Tuning a minibinder against a DUF1993 protein

The site on this DUF1993 domain-containing protein from Pseudomonadota posed a problem of mixed chemistry. Aspartates, arginines and lysines lay among nonpolar side chains, so a binder had to cover greasy surface while accommodating charges of both signs. All structures and binding outcomes here were computed rather than measured, and may be mistaken.

Target sequence: MFCAGWVYNRVFLTSGYVMSISLYAASVPVFQQMLNALSDVLTKAEAYATEKKIQPPALLQARLFPDMLPFTRQVQIAVDFAKGASARLAGVEIPQYDDTETTFAELQALLAKTLAFIGSITPEQVDGKESIEIVLRPGTEKEKRLNGQAYLLSYALPQFFFHVTTAYDLLRHNGVEIGKRDFMGKF

Starting 68-residue binder: EDWYLYDDVIPASEKAAKEYMKRKIREEFEYLKKLGKEMFLWIVKRQYERENISKNAAKYFLELWAEQ

Here is the predicted structure of the unmutated complex.
């Protein structure tokens, strides 16, 4: 006999409590944490340049090796992954930036406008997008297709962290007094 | 053929994006040319072989070198 207890158990099982990480929680807040930390690191780098009478391009155009991009490009690319991942997952238009920054103040403005953009994205726009198809570089020889979760966890986050870490290391390598606590920021 | 420079990839049909890409290549060229011809050519070849720059980008780097 089909009893109420069996039907009740079916409902609980089918409505299942899925223990998973929110796609939003793994994206926008992570980008916000690290971009806010990078802004604080930039403030310290600018103060360092002033104290040591270092011309800003000596830090801002520094590279780890000639085949690696300079500090300003590392910041711009990190920003591009943060805004691009957030926009693609949320299903909104990706803002187009000119990538013309050459000063500490311009880089701070870049971070501020990026934080404002990703901060406008809500959890409801992103959560549930784990299985959507993300097409990177469509129509090109480097086209790549990923679902929303793989796109975030296996592509966008690794790329973002590569560039924020490289930016941090460039400043640390040139004598800015920063450590891992500065890289991590507030969480 | 498409244009790409590191993480920037642009379809061949996008004229405005092509001019953006050429600007980024010219900016990079201003740094690389200071390293001398041998190092410049080695880096361009290496980046092309690693698929970090497209054939079109590599060609434009070489054109810039020839024009100076």
């Amino acid at each position: 006999m089909f009893c109420a207890g069996w039907v009740y158990n079916r409902v609980f099982l089918t409505s299942g409590y899925v223990m998973s990480i929110s796609l939003y929680a793994a994206s926008v807040p992570v980008f916000q944490q690290m971009l806010n930390a990078l802004s604080d690191v930039l403030t310290k780098a600018e103060a360092y340049a002033t104290e040591k009478k270092i011309q800003p391009p000596a830090l801002l155009q520094a590279r780890l090796f000639p085949d690696m991009l300079p500090f300003t490009r590392q910041v711009q690319i990190a920003v591009d992954f943060a805004k691009g991942a957030s926009a693609r997952l949320a299903g909104v238009e990706i803002p187009q930036y000119d990538d013309t920054e050459t000063t500490f103040a311009e880089l701070q403005a870049l971070l501020a406008k990026t934080l404002a953009f990703i901060g406008s994205i809500t959890p409801e726009q992103v959560d549930g997008k784990e299985s959507i198809e993300i097409v990177l570089r469509p129509g090109t020889e480097k086209e790549k297709r990923l679902n929303g979760q793989a796109y975030l966890l296996s592509y966008a986050l690794p790329q973002f962290f590569f560039h924020v870490t490289t930016a941090y290391d460039l400043l640390r390598h040139n004598g800015v007094e920063i450590g891992k606590r500065d890289f991590m920021g507030k969480f | 053929e498409d244009w790409y420079l590191y993480d920037d990839v642009i379809p061949a049909s996008e004229k405005a994006a092509k001019e953006y890409m050429k600007r980024k290549i010219r900016e990079e060229f201003e740094y690389l040319k200071k390293l001398g011809k041998e190092m410049f050519l080695w880096i361009v070849k290496r980046q092309y072989e690693r698929e970090n720059i497209s054939k079109n980008a590599a060609k434009y780097f070489l054109e810039l070198w020839a024009e100076q």

Each variant was built on the best design so far, the baseline, and compared with it. Swaps always refer to the binder.

1. In p.Arg23Tyr + p.Tyr31Met, both swaps fell in the first helix, where Arg23 had hydrogen-bonded to the backbone of target Asp98 and Tyr31 had rested against target Arg63 and Pro66. The variant was predicted to bind far worse. No reliable complex emerged, and neither swap could be blamed individually.

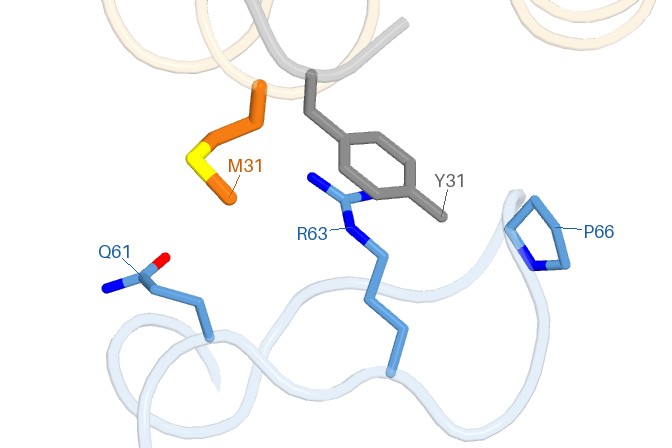
The p.Tyr31Met swap is shown with the old side chain gray, the new one orange, and target Gln61, Arg63 and Pro66 blue. Each close-up shows one of several predicted models, with close polar atoms joined by dashes; the text follows the consensus of the predictions, so the two can differ.

2. The swap p.Tyr31Phe removed the hydroxyl from the ring lying against target Arg63 and Pro66. Predicted binding was about the same, and the baseline stayed. Phenylalanine kept both contacts, suggesting that the hydroxyl contributed little.

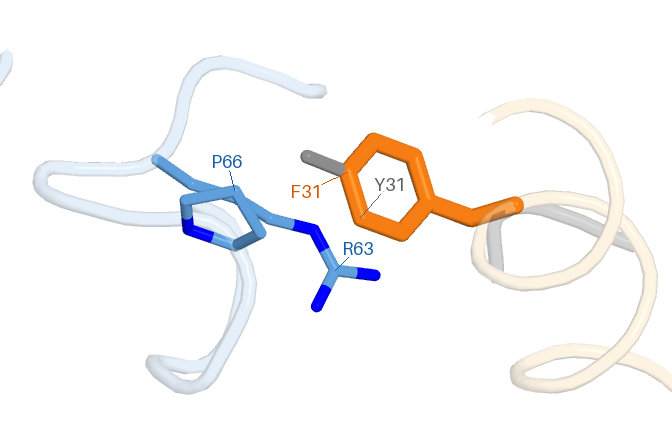
The p.Tyr31Phe swap appears with target Arg63 and Pro66.

3. Also in the first helix, p.Glu28Phe + p.Tyr31His replaced that ring and a glutamate salt-bridged to target Arg63. This variant was predicted to bind worse. Its placement was too uncertain to read contacts from, although losing the charge pair was one plausible cost.

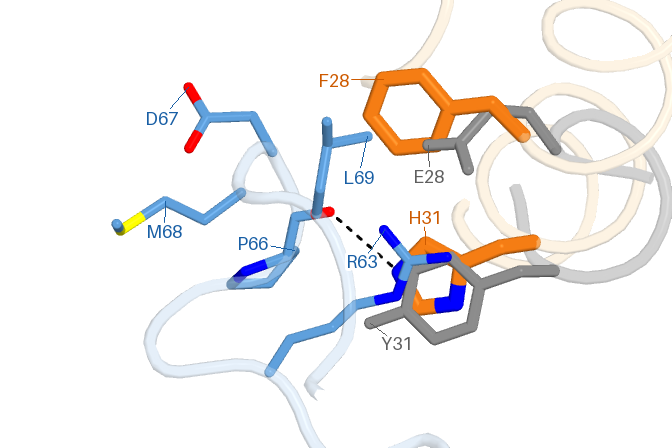
The p.Glu28Phe + p.Tyr31His pair appears with target Arg63, Pro66 and Asp67.

4. In the second helix, p.Arg46Leu replaced an arginine salt-bridged to target Asp67. Binding was predicted to change little, and the swap was not kept. Leucine only grazed Asp67, and binder Leu35 left target Pro66, so the bridge seemed dispensable.

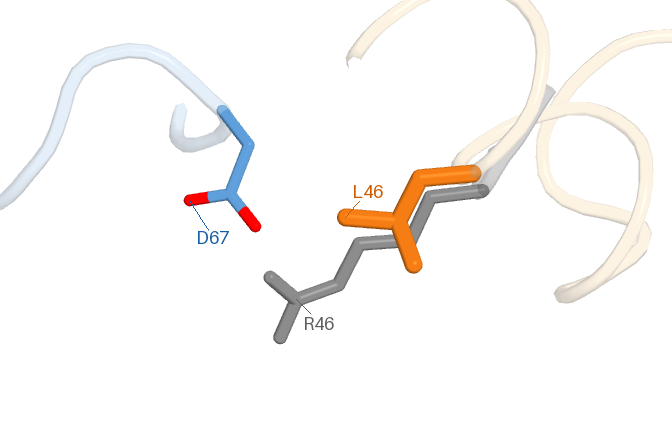
This view shows p.Arg46Leu with target Asp67.

5. The pair p.Pro11Ser + p.Tyr31Trp changed a loop proline touching target Thr140 and the ring against target Arg63 and Pro66. Predicted binding held level, leaving the baseline in place. Ser11 met target Ile94 and hydrogen-bonded to Gln96, while Trp31 kept Arg63 and hydrogen-bonded to the Pro66 backbone. Contacts lost by binder Tyr4 and Val9 may have offset these gains.

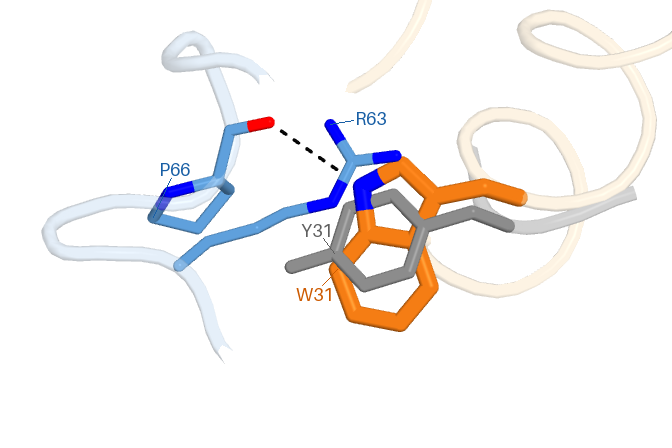
The p.Tyr31Trp swap is drawn with target Arg63 and Pro66.

6. With p.Lys24Tyr + p.Leu35Thr, the first helix lost a leucine touching target Pro66 and a lysine that hydrogen-bonded to the target's Asp99 backbone while pressing against its similarly charged Arg73. The variant was predicted to bind about equally well and was set aside. Tyr24 lay against target Leu69 and Arg73, and Thr35 scarcely reached Pro66. The binder shifted and traded loop contacts, perhaps masking any relief of repulsion.

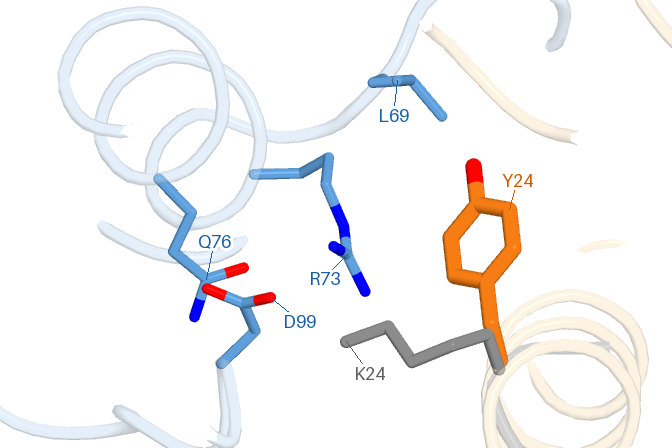
The p.Lys24Tyr swap appears with target Leu69, Arg73, Gln76 and Asp99.

7. Next, p.Pro11Asn + p.Ile43Arg replaced the proline on target Thr140 and a second-helix isoleucine nestled against target Pro66 and Asp67. Predicted binding was far worse. Without a dependable model of the complex, contacts could not explain why.

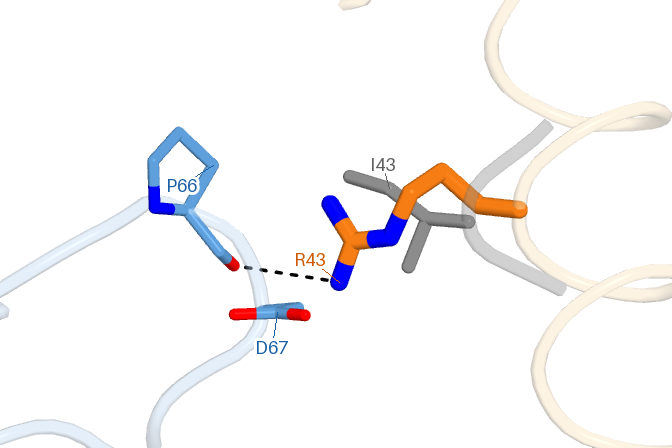
This view shows p.Ile43Arg with target Pro66 and Asp67.

8. In the N-terminal loop, p.Asp7Phe replaced an aspartate lying against target Phe81. The variant was predicted to bind better and became the baseline. The binder shifted, shedding some loop contacts, and Phe7 settled on target Ile77. A ring probably suited this nonpolar patch better than a carboxylate, which is costly to strip of water.

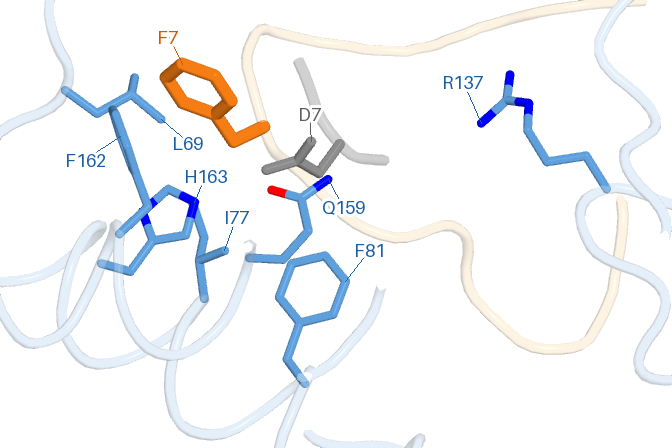
The p.Asp7Phe swap appears with target residues including Leu69, Ile77 and Phe81.

9. The first-helix pair p.Met21Ala + p.Lys24Leu removed a methionine with no persistent target contact and the lysine beside target Arg73 and Asp99. This variant was predicted to bind far better, and both swaps were carried forward. Ala21 made no lasting contact and Leu24 only brushed Arg73, but binder Phe7 gained target Gln76, Asp80 and Asp99. A neutral residue smaller than tyrosine may have eased repulsion while letting the ring settle, though neither swap was tested alone.

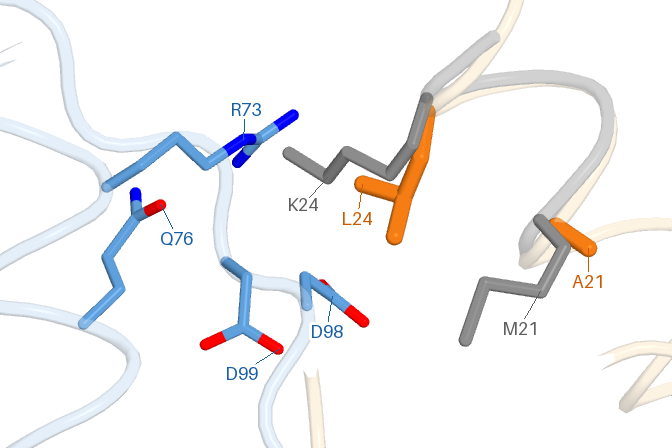
The p.Met21Ala + p.Lys24Leu pair appears with target Arg73, Gln76, Asp98 and Asp99.

10. Two loop residues changed in p.Pro11Ser + p.Glu51Ala: the proline, now grazing target Gln96, and a glutamate salt-bridged to target Lys142. Binding was predicted to be far worse. Ser11 still grazed Gln96, Ala51 lost the bridge, and binder Phe7 lost target Arg73, Gln76 and Asp80. That loosening may have mattered, but could not be traced to either swap.

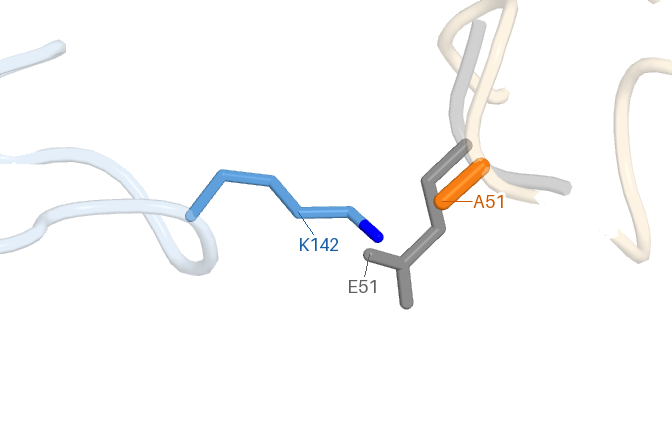
This view shows p.Glu51Ala with target Lys142.

11. In p.Leu24Arg + p.Glu51Gly, the swaps replaced the leucine skimming target Arg73 and the glutamate paired with target Lys142. The variant was predicted to bind far worse. Arg24 hydrogen-bonded to the target's Asp99 backbone but returned positive charge beside Arg73, and Gly51 hardly reached Lys142. The binder shifted, pulling its Phe7 off target Gln76, Asp80 and Asp99, possibly in part through renewed repulsion.

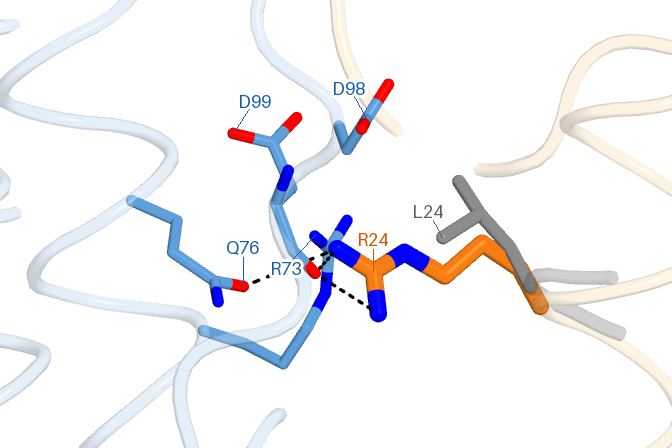
The p.Leu24Arg swap appears with target Arg73, Gln76, Asp98 and Asp99.

12. The pair p.Phe7Ile + p.Leu32Val changed the ring seated among target Arg73, Gln76, Ile77, Asp80 and Asp99, plus a first-helix leucine brushing target Pro66. Predicted binding came out far worse. Ile7 merely skimmed target Asp80 and Arg137, and Val32 had no stable partner. Branched isoleucine probably could not replace the ring's broad face, although the second swap may have contributed.

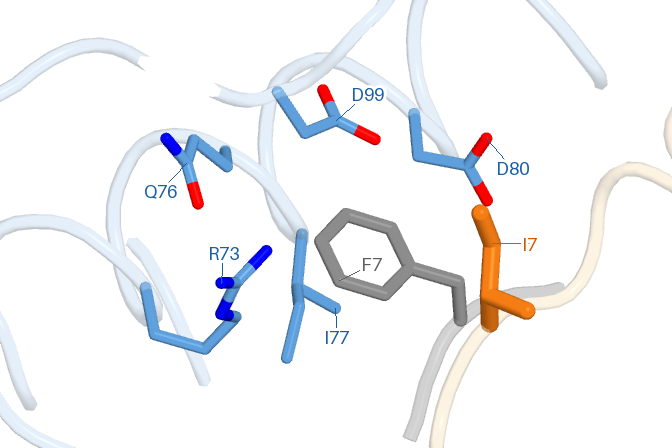
The p.Phe7Ile swap appears with target Arg73, Gln76, Ile77, Asp80 and Asp99.

13. At the end of the second helix, p.Arg50Glu + p.Glu51Gly replaced residues salt-bridged to target Asp67 and Lys142, respectively. The variant was predicted to bind better and became the baseline. Glu50 had no regular target partner and Gly51 only grazed Lys142, so these contacts did not explain the gain. Neither bridge appeared essential.

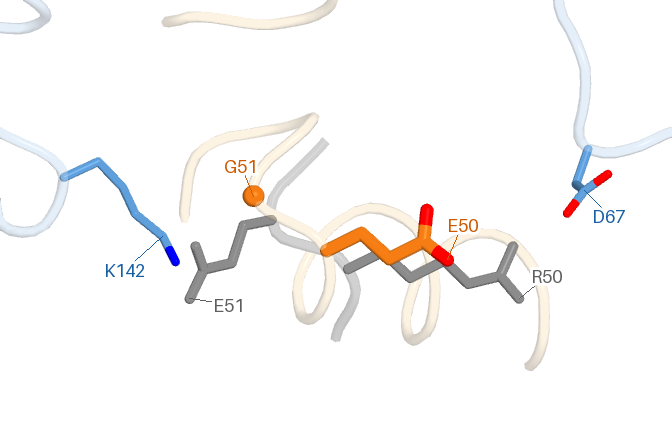
The p.Arg50Glu + p.Glu51Gly pair is drawn with target Asp67 and Lys142.

14. With p.Phe7Gly + p.Ser13Asp, the loop lost a serine lacking lasting target contacts and the seated phenylalanine, whose backbone now hydrogen-bonded to target Arg137. This variant was predicted to bind far worse. Gly7 kept only that bond, Asp13 found no partner, and binder Asp8 and Glu27 lost their links to target Tyr155 and Arg73, respectively. The missing ring was the likelier cause.

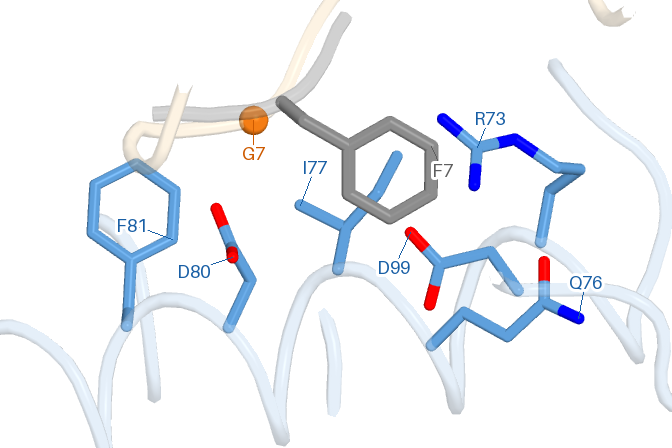
This view shows p.Phe7Gly with target residues including Arg73, Ile77 and Asp80.

15. In p.Asp2Glu + p.Phe7Asp, a loop aspartate touching target Thr140 was lengthened, and the ring on target Ile77 and its neighbours reverted to aspartate. The prediction was for far worse binding. Glu2 kept Thr140, while Asp7 formed a salt bridge with target Arg73 but sat near target Asp80 and Asp99. Repulsion and lost packing probably outweighed the bridge.

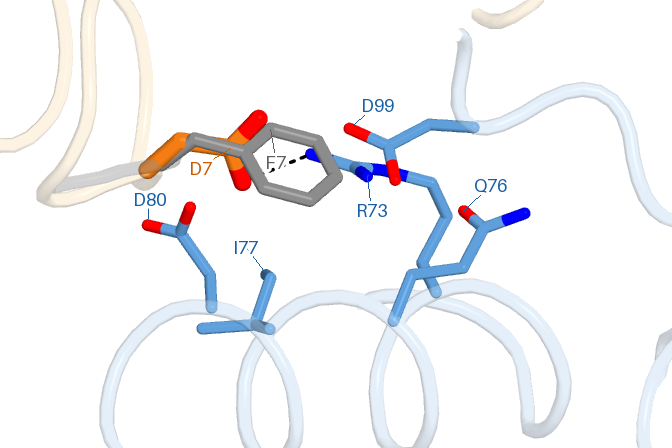
The p.Phe7Asp swap appears with target Arg73, Gln76, Ile77, Asp80 and Asp99.

16. The pair p.Phe7Asp + p.Val9Ile replaced the same ring and a loop valine touching target Asp80, Lys83 and Ile94. It was predicted to bind far worse. Asp7 paired with target Arg137, while Ile9 retained only Asp80, including a backbone hydrogen bond. Again, a salt bridge seemed a poor substitute for packing.

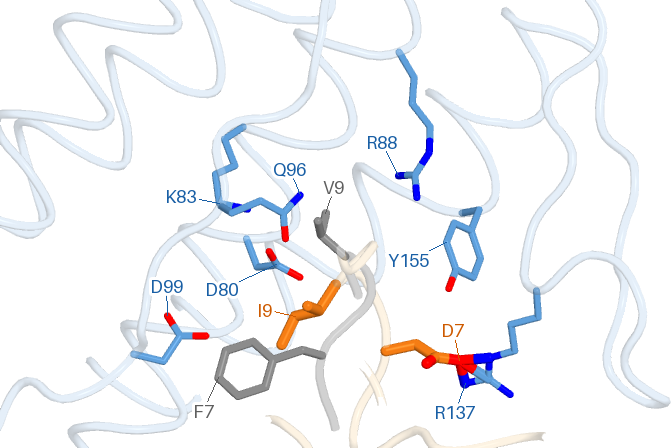
The p.Phe7Asp + p.Val9Ile pair appears with target residues including Asp80, Lys83 and Arg137.

The best design was variant 13, carrying p.Asp7Phe + p.Met21Ala + p.Lys24Leu + p.Arg50Glu + p.Glu51Gly. It was predicted to bind far better than the start, with a confidently modelled interface.

Final sequence: EDWYLYFDVIPASEKAAKEYAKRLIREEFEYLKKLGKEMFLWIVKRQYEEGNISKNAAKYFLELWAEQ

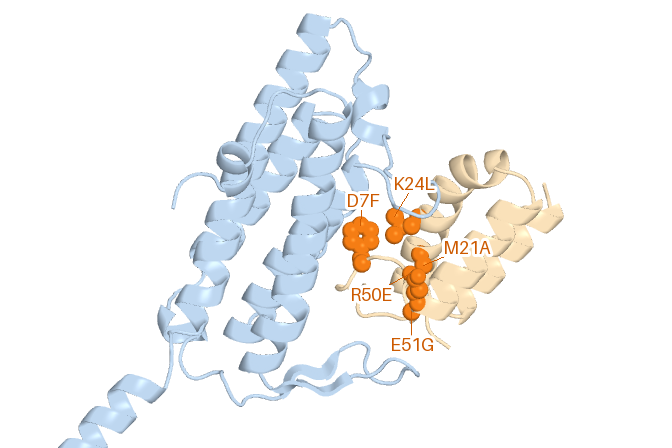
The whole final complex is shown with the target pale blue, the binder pale orange, and side chains that differ from the start as orange spheres.

Above all, the predictions favored phenylalanine at binder position 7, against target Ile77 and the surrounding polar side chains. They also favored leucine at binder position 24, near target Arg73, together with alanine at 21, and the pairing of glutamate at 50 with glycine at 51. Binder position 31, on target Arg63 and Pro66, accepted tyrosine, phenylalanine or, in a double swap, tryptophan.

The supporting contacts were less well tested. Binder Asp8 paired with target Arg88, and binder Glu27 and Glu28 with target Arg73 and Arg63. Nonpolar binder Val9 lay on target Ile94, while binder Trp42 and Ile43 covered the target's Phe65 to Asp67 loop. The predictions argued against removing the ring at binder position 7 and, less cleanly, against positive charge at 24 or 43. Overall, they rewarded a well-seated aromatic ring more consistently than salt bridges.